# Shaping a minibinder against the ribonuclease P protein component

The starting design is a helical minibinder of 73 residues, modelled against the protein component of ribonuclease P. Every structure and every verdict on binding here comes from computation, not from experiment.

Target sequence: MSQDFSREKRLLTPRHFKAVFDSPTGKVPGKNLLILARENGLDHPRLGLVIGKKSVKLAVQRNRLKRLMRDSFRLNQQLLAGLDIVIVARKGLGEIENPELHQHFGKLWKRLARSRPTPAVTANSAGVDSQDA

Starting design: QDEEERRLVRRVRRAMRRFRRRIRARGRGGYSPDELVESFFDSEESEAFVELLFVNPKAAARLFEAFMRALQQ

The predicted pose of the binder on its target:
Amino acid sequence: MSQDFSREKRLLTPRHFKAVFDSPTGKVPGKNLLILARENGLDHPRLGLVIGKKSVKLAVQRNRLKRLMRDSFRLNQQLLAGLDIVIVARKGLGEIENPELHQHFGKLWKRLARSRPTPAVTANSAGVDSQDA
Amino acid sequence: QDEEERRLVRRVRRAMRRFRRRIRARGRGGYSPDELVESFFDSEESEAFVELLFVNPKAAARLFEAFMRALQQ
């Protein structure tokens, strides 16, 4: 199983972006960003990036962020399998150093994977909140 | 408020029209849908759209669909 960021792992079509924007099944706010996700029915995840110039002014920082986000996504593909994911950058993201960003994304991916819809069982009853390792 | 959201929608549409004019003026036919999406989100024209996405994601999704359809005509 390849961890490459291949074309098939990119969120490619306007319809796929629209689906994630319109009906996300997972939302994870993070430091200076937002992650939106939707179940895709595939055996692998796909990633789309929204990094605007007002959020991250310098092109070098936008490119750094794209590489880091793609790398983090590749390293976590098995955890994220079945999700179409859009990362939306907010102001301040470009000022965060790579080691801190990697740690943040690692935690955000875990939160995103755990935020997937579950069947409507008695989730408000005993046992469901046992999420400790 | 509804009025602030309507102003934002108008800003999004204006920015999308500017982006479309710029793409057509470059004379590059045959952009793939993913290239158009990537170019839009790299541009200043997407700023208002990103704001709308946080305020009313369903409205943003509808505008995005119409916009991408218009770009591919």

Binder helices 2, 3 and 4 form the interface. P33, V37, F41, F49, L53, A61, F64 and M68 gather around a target helix that presents P14, F17 and F21, while binder F54 rests on target L34, V88 and R90. Binder E38, D42, K58 and E65 form salt bridges with target R70, K66, D22 and K18, respectively, and binder E47 meets a target loop at K54.

Each step mutates the current lead, meaning the best design so far, and is compared with it. Target residues are always marked as such; all others are the binder's.

## Around target F21 and the neighbouring strands

Step 1. Would you expect A61→E to loosen the binder's hold on the target?

Result: Yes, the predicted hold loosens greatly. A61, in helix 4, nestles against target K18, F21 and D22. The mutant cannot be placed reliably, so its contacts are unknown. Glutamate is probably too long for this space, and its charge may repel target D22.

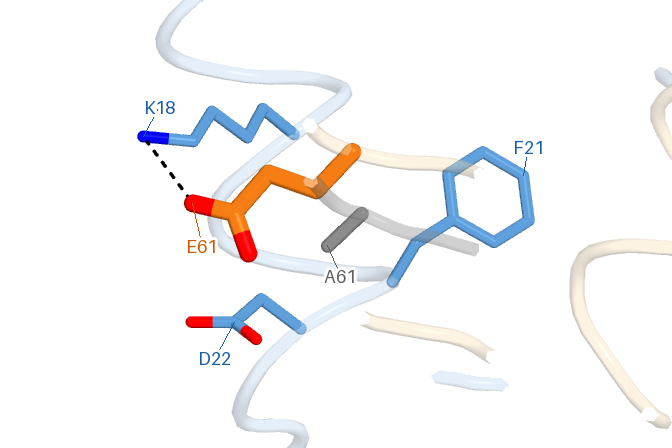
A61→E beside target K18, F21 and D22, with the old side chain gray, the new one orange and target residues blue. The close-ups each come from a single predicted structure, whose polar contacts are dashed; only those that persist from model to model count as bonds in the text.

Step 2. With V50→W, is binding tightened or loosened?

Result: Loosened, according to the prediction. Binder V50, in helix 3, only grazes the target's V50 and V88, and the tryptophan variant has no dependable bound position. Light contact need not mean spare room: a large, rigid ring may simply not fit against these strands.

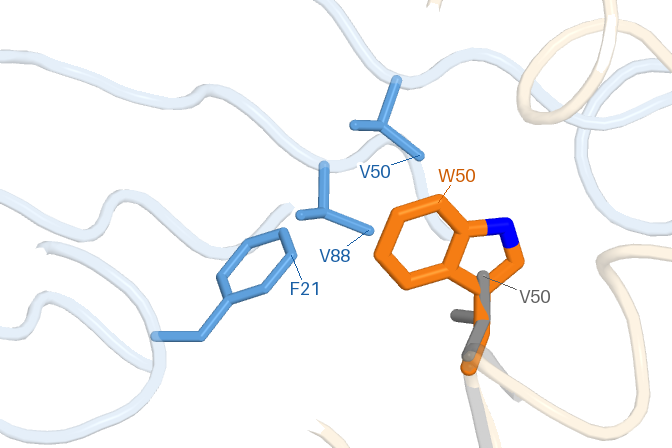
Binder V50→W with target F21, V50 and V88.

Step 3. Should L53→M go into an affinity-maturation round?

Result: No; it is predicted to undermine binding. L53, in helix 3, lies against target F21, whereas the placement of the methionine variant is uncertain. Branched leucine may fit the ring better than a flexible, unbranched chain does. The starting design remains the current lead.

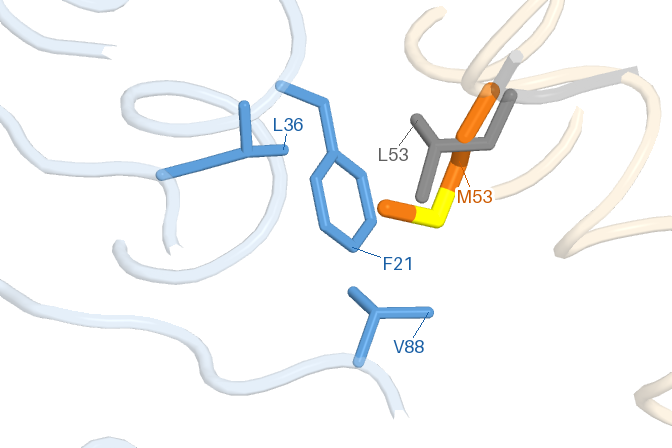
L53→M with target F21, L36 and V88.

## Along the target's loops

Step 4. How does binding shift, if at all, with D34→S?

Result: Predicted binding shifts upward. D34, in helix 2, makes only glancing contact with target R7 and L12, while serine settles against target L12. A smaller, uncharged side chain plausibly approaches this loop more easily. D34→S is carried forward into the current lead.

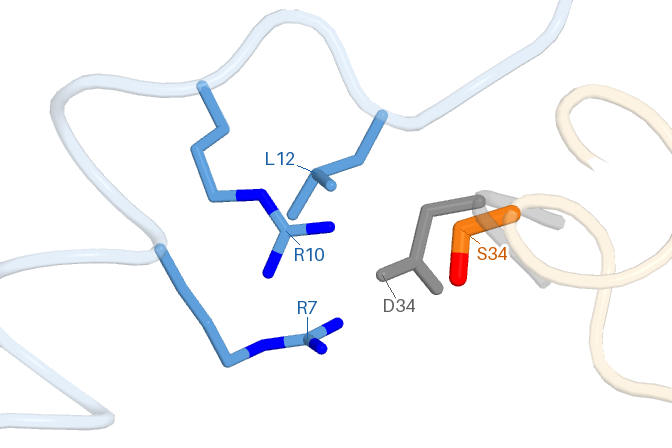
D34→S with target R7, R10 and L12.

Step 5. If we make P33→W and S46→N, do we lose affinity?

Result: Yes, predicted affinity falls steeply. Tryptophan rests on target P14 as proline does, and position 46 still just brushes target G52. Elsewhere, V37 loses target P14 and F64 loses target K18. The bulky ring may displace its neighbours, but the effects of the two mutations cannot be separated.

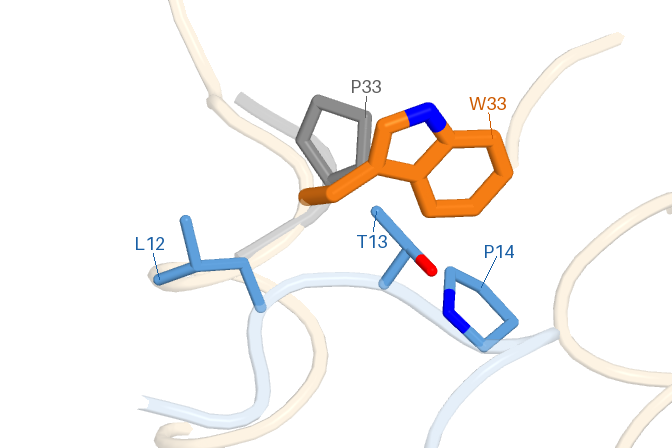
P33→W with target L12, T13 and P14.

Step 6. Should the S43→Q variant bind worse than the current lead?

Result: Yes, it is expected to bind far worse. S43, in the loop between helices 2 and 3, skims target G52 and K53; glutamine skims only the latter. E38 gains a salt bridge with target R70, but S34 comes off target L12 and F41 off target F17. A longer side chain here may unseat helix 2.

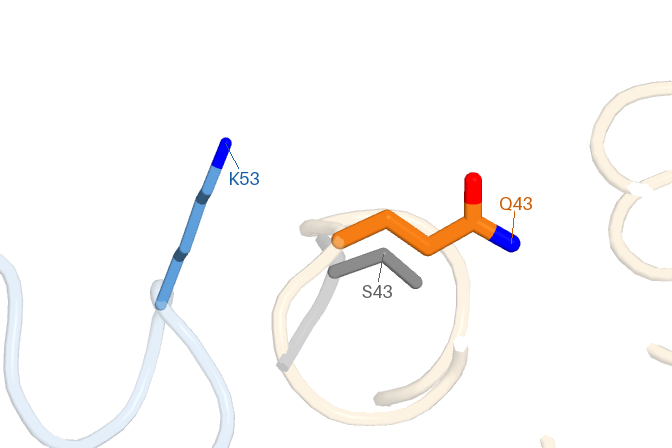
S43→Q with target K53.

## The target helix and the loop at target G52

Step 7. Would you expect S46→H with L53→F to loosen the hold?

Result: Yes, the modelled hold is much looser. In the current lead, S46 lightly touches target G52 and L53 leans on target F21. The double mutant yields no trustworthy arrangement. Phenylalanine could crowd the target's ring, although the histidine could equally be responsible.

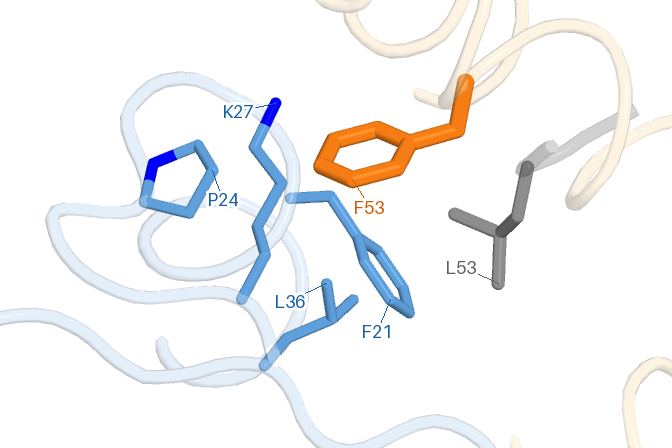
L53→F with target F21, P24, K27 and L36.

Step 8. With A61→G and F64→D, is binding tightened or loosened?

Result: Loosened severely, in the prediction. F64 spans target P14, F17, K18 and F21, whereas aspartate makes only faint contacts. Glycine keeps just a trace of alanine's contact with target K18 and D22. Neither new residue reaches target F21, and binder V50 loses target V88. Together the mutations probably strip nonpolar cover from the target helix, and they may also destabilize helix 4.

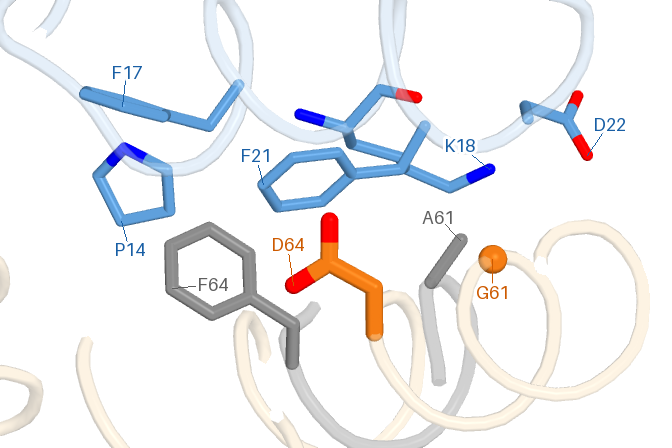
F64→D and A61→G with target P14, F17, K18, F21 and D22.

Step 9. Should S43→W go into an affinity-maturation round?

Result: No; it is computed to undermine binding badly. Serine's light touch on target G52 and K53 gives way to no consistent contact. F41 loses target F17, binder V50 loses target V88, and F64 loses target K18. As with glutamine, the disturbance spreads, suggesting that this binder loop needs a small residue.

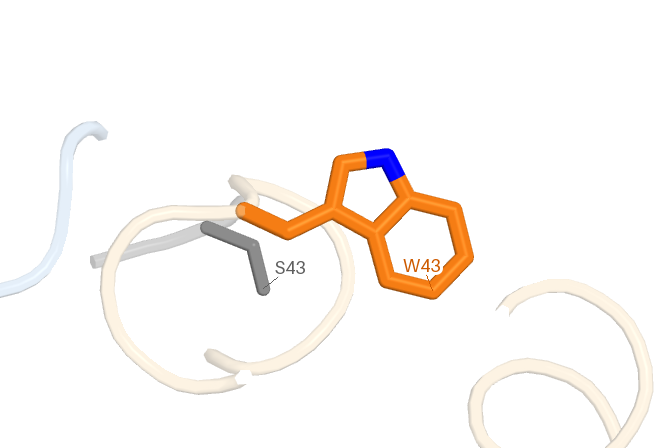
S43→W, with no target residue near enough to be drawn.

Step 10. How does binding shift, if at all, with S46→Q and F64→I?

Result: It shifts sharply downward in the model. Q46 trades serine's faint contact with target G52 for a hydrogen bond to the backbone of target I51, and E47 gains one to the backbone of target K53. However, I64 keeps only target K18, giving up target P14, F17 and F21. F41, E44 and binder V50 also lose target F21, K53 and V88, respectively. The new bonds apparently cannot repay the lost packing, though neither mutation is tested alone.

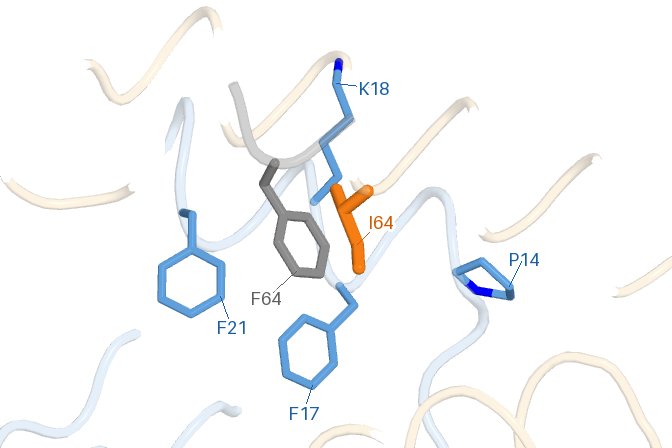
F64→I with target P14, F17, K18 and F21.

Step 11. If we make F49→Y and E65→L, do we lose affinity?

Result: Yes, computed affinity drops a long way. Tyrosine stays on target F21, and leucine stays on target K18 but cannot form glutamate's salt bridge. E47 gains contact with target G52 and hydrogen bonds to the backbone of target K53 and K54, while S34 loses target L12 and binder V50 loses target V88. The missing charge pair, the added hydroxyl or both could be to blame.

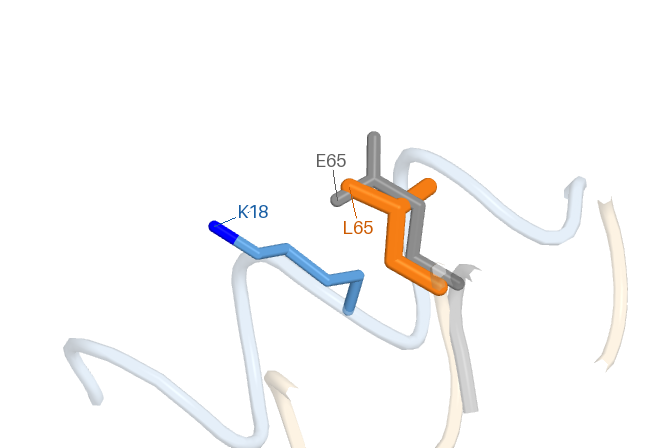
E65→L with target K18.

Step 12. Should the Q72→M variant bind worse than the current lead?

Result: Yes, it is predicted to bind worse. Q72, near the end of helix 4, hardly reaches target P14, while methionine sits against it. That looks like a gain, so the contacts do not explain the outcome. The current lead still carries only D34→S.

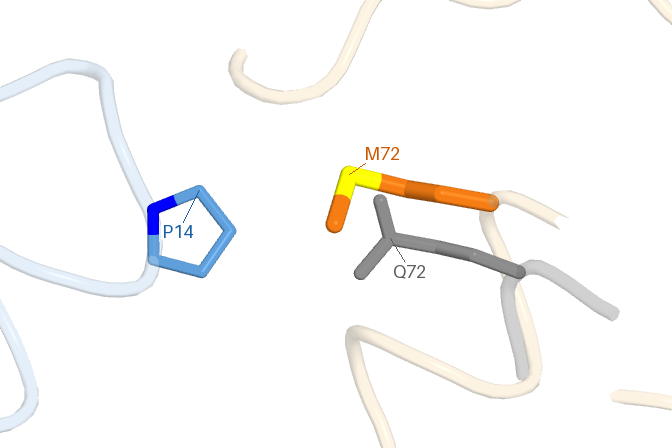
Q72→M with target P14.

## Charged positions at the rim and beyond

Step 13. Would you expect D42→E with E44→A to loosen the hold?

Result: No, the predicted hold tightens. E42 preserves aspartate's salt bridge with target K66 and its backbone-to-backbone hydrogen bond with target K53. Position 44 moves its contact from target K53 to target K54. Glutamate's longer reach may ease the salt bridge, and both new residues suit helices, but neither can be credited alone. Both join D34→S in the current lead.

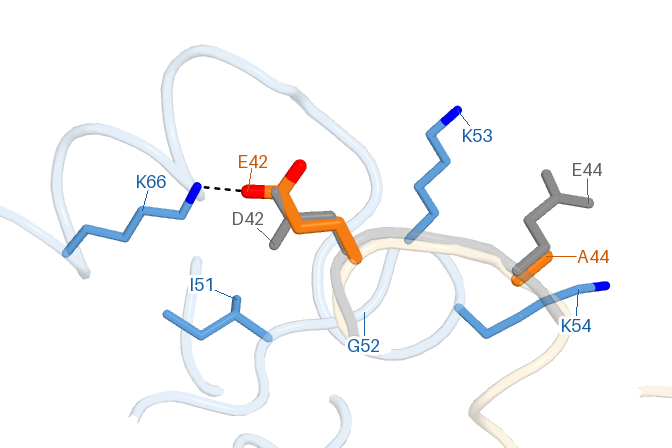
D42→E and E44→A with target I51, G52, K53, K54 and K66.

Step 14. With R26→E, is binding tightened or loosened?

Result: Seemingly neither; predicted binding is about the same. Position 26 lies in helix 1, and neither side chain makes lasting contact with the target. That probably explains why even a charge reversal matters so little. The current lead keeps R26.

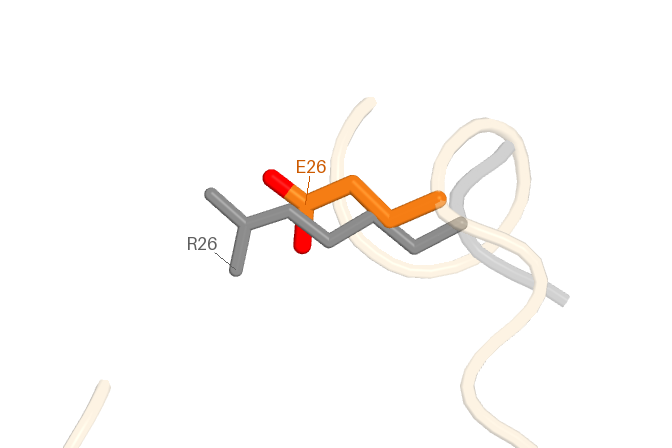
R26→E, with no target residue close enough to appear.

## The nonpolar face and its borders

Step 15. Should V37→A go into an affinity-maturation round?

Result: It is optional; modelled binding seems unaffected. V37, in helix 2, touches target P14 and F17, and alanine retains only target F17. S34 also loses target L12, and binder V50 loses target V88. The contacts leave it unclear why these losses are tolerated. V37 stays in the current lead.

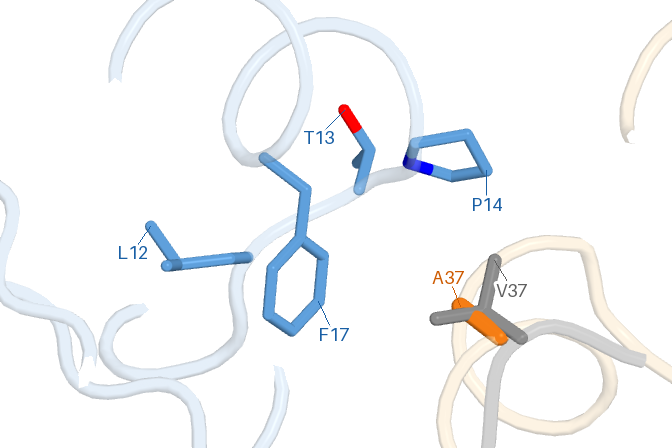
V37→A with target L12, T13, P14 and F17.

Step 16. How does binding shift, if at all, with V50→T?

Result: Computed binding shifts upward. In the current lead, binder V50 rests on target V88. Threonine keeps that contact, and P57 in helix 4 gains one with target P24. Unlike tryptophan, threonine is about the size of valine, so it may permit a subtle reseating; no specific role for its hydroxyl is evident. V50→T is carried forward.

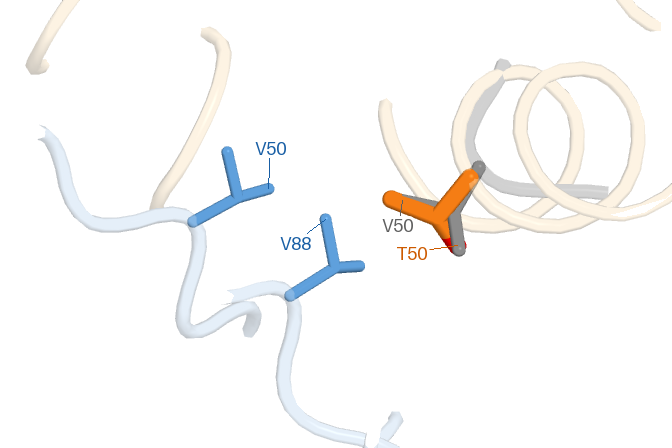
Binder V50→T with target V50 and V88.

Step 17. If we make A44→T, do we lose affinity?

Result: No, predicted affinity is roughly kept. Alanine and threonine both lie against target K54 from the start of helix 3. This rim position appears to accept either small side chain, and the current lead retains A44.

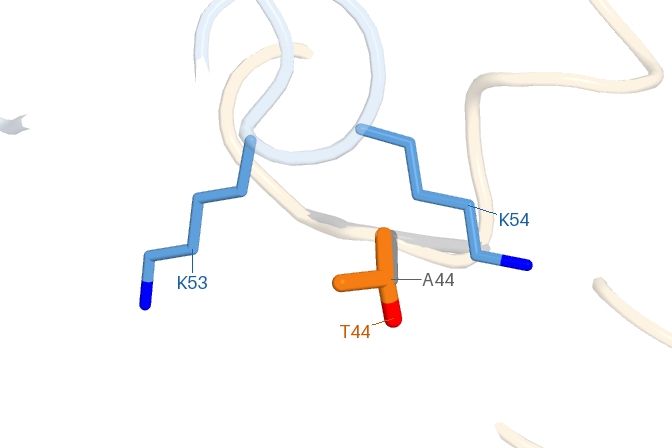
A44→T with target K53 and K54.

Step 18. Made on the current lead, should L53→M give a variant that binds worse?

Result: Yes, it is expected to bind far worse. Leucine contacts target F21, while methionine reaches both target F21 and V88, so lost contacts do not account for the drop. Methionine also fares worse in step 3, which suggests that leucine's shape or lower flexibility matters more than extra reach.

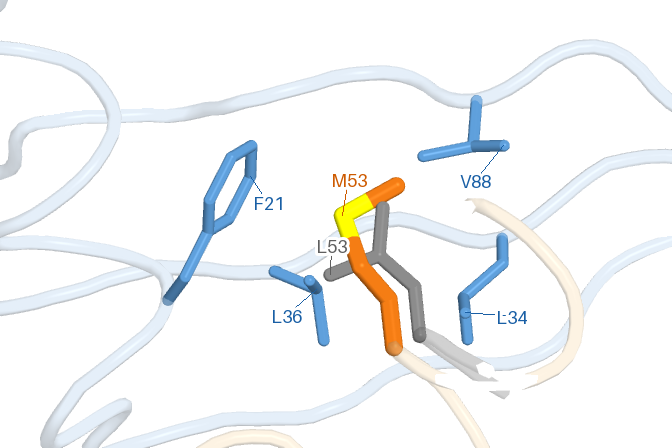
L53→M with target F21, L34, L36 and V88.

Step 19. Would you expect F41→G to loosen the hold?

Result: Yes, the computed hold loosens. From helix 2, F41 presses against target F17, F21 and V50. Glycine gives up that packing and forms a backbone-to-backbone hydrogen bond with target G52, which seems too little to replace the ring. F41 is retained.

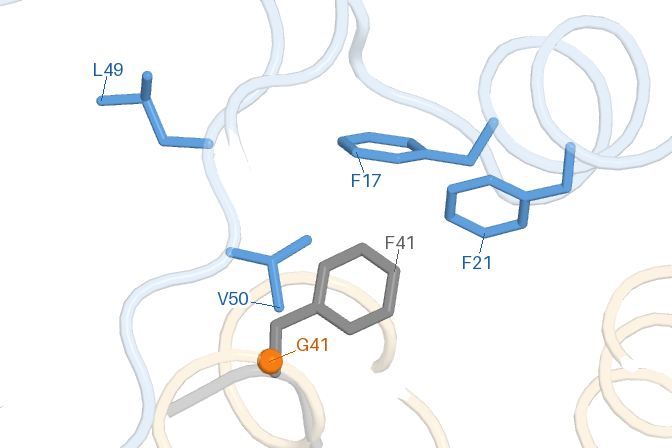
F41→G with target F17, F21, L49 and V50.

## The whole interface

The best design overall is the one from step 16, carrying D34→S, D42→E, E44→A and V50→T. It is predicted to bind far better than the starting design, and its interface is modelled with confidence.

Final design: QDEEERRLVRRVRRAMRRFRRRIRARGRGGYSPSELVESFFESAESEAFTELLFVNPKAAARLFEAFMRALQQ

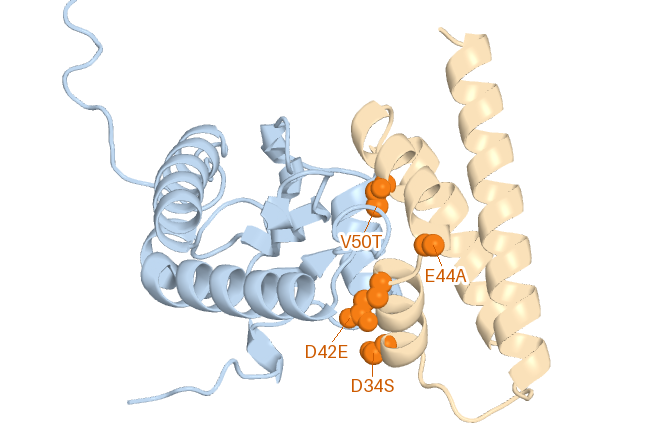
The final complex, with the target pale blue, the binder pale orange and side chains that differ from the start as orange spheres.

The predictions favor a close nonpolar fit around target P14, F17 and F21: phenylalanine at binder positions 41, 49 and 64, leucine at 53 and a small alanine at 61. Single mutations support F41, L53 and A61, whereas the case for F49 and F64 rests on contacts and paired mutations. Against the target's strands, compact T50 is preferred at target V88, while the untested F54 covers target P29, L34 and R90.

At the rim, they favor serine at 34, which in the final design hydrogen bonds to the backbone of target L12, and a small serine in the loop at 43. The best design also sets acidic E42 and E65 against target K66 and K18. Positions 26, 37 and 44 allow some latitude.

The predictions argue against bulk at 43 or 50, glutamate at 61, methionine at 53 and removal of the aromatic rings that cover the target helix. An added contact or hydrogen bond is not enough reason to keep a mutation, especially when packing on that helix is lost in exchange.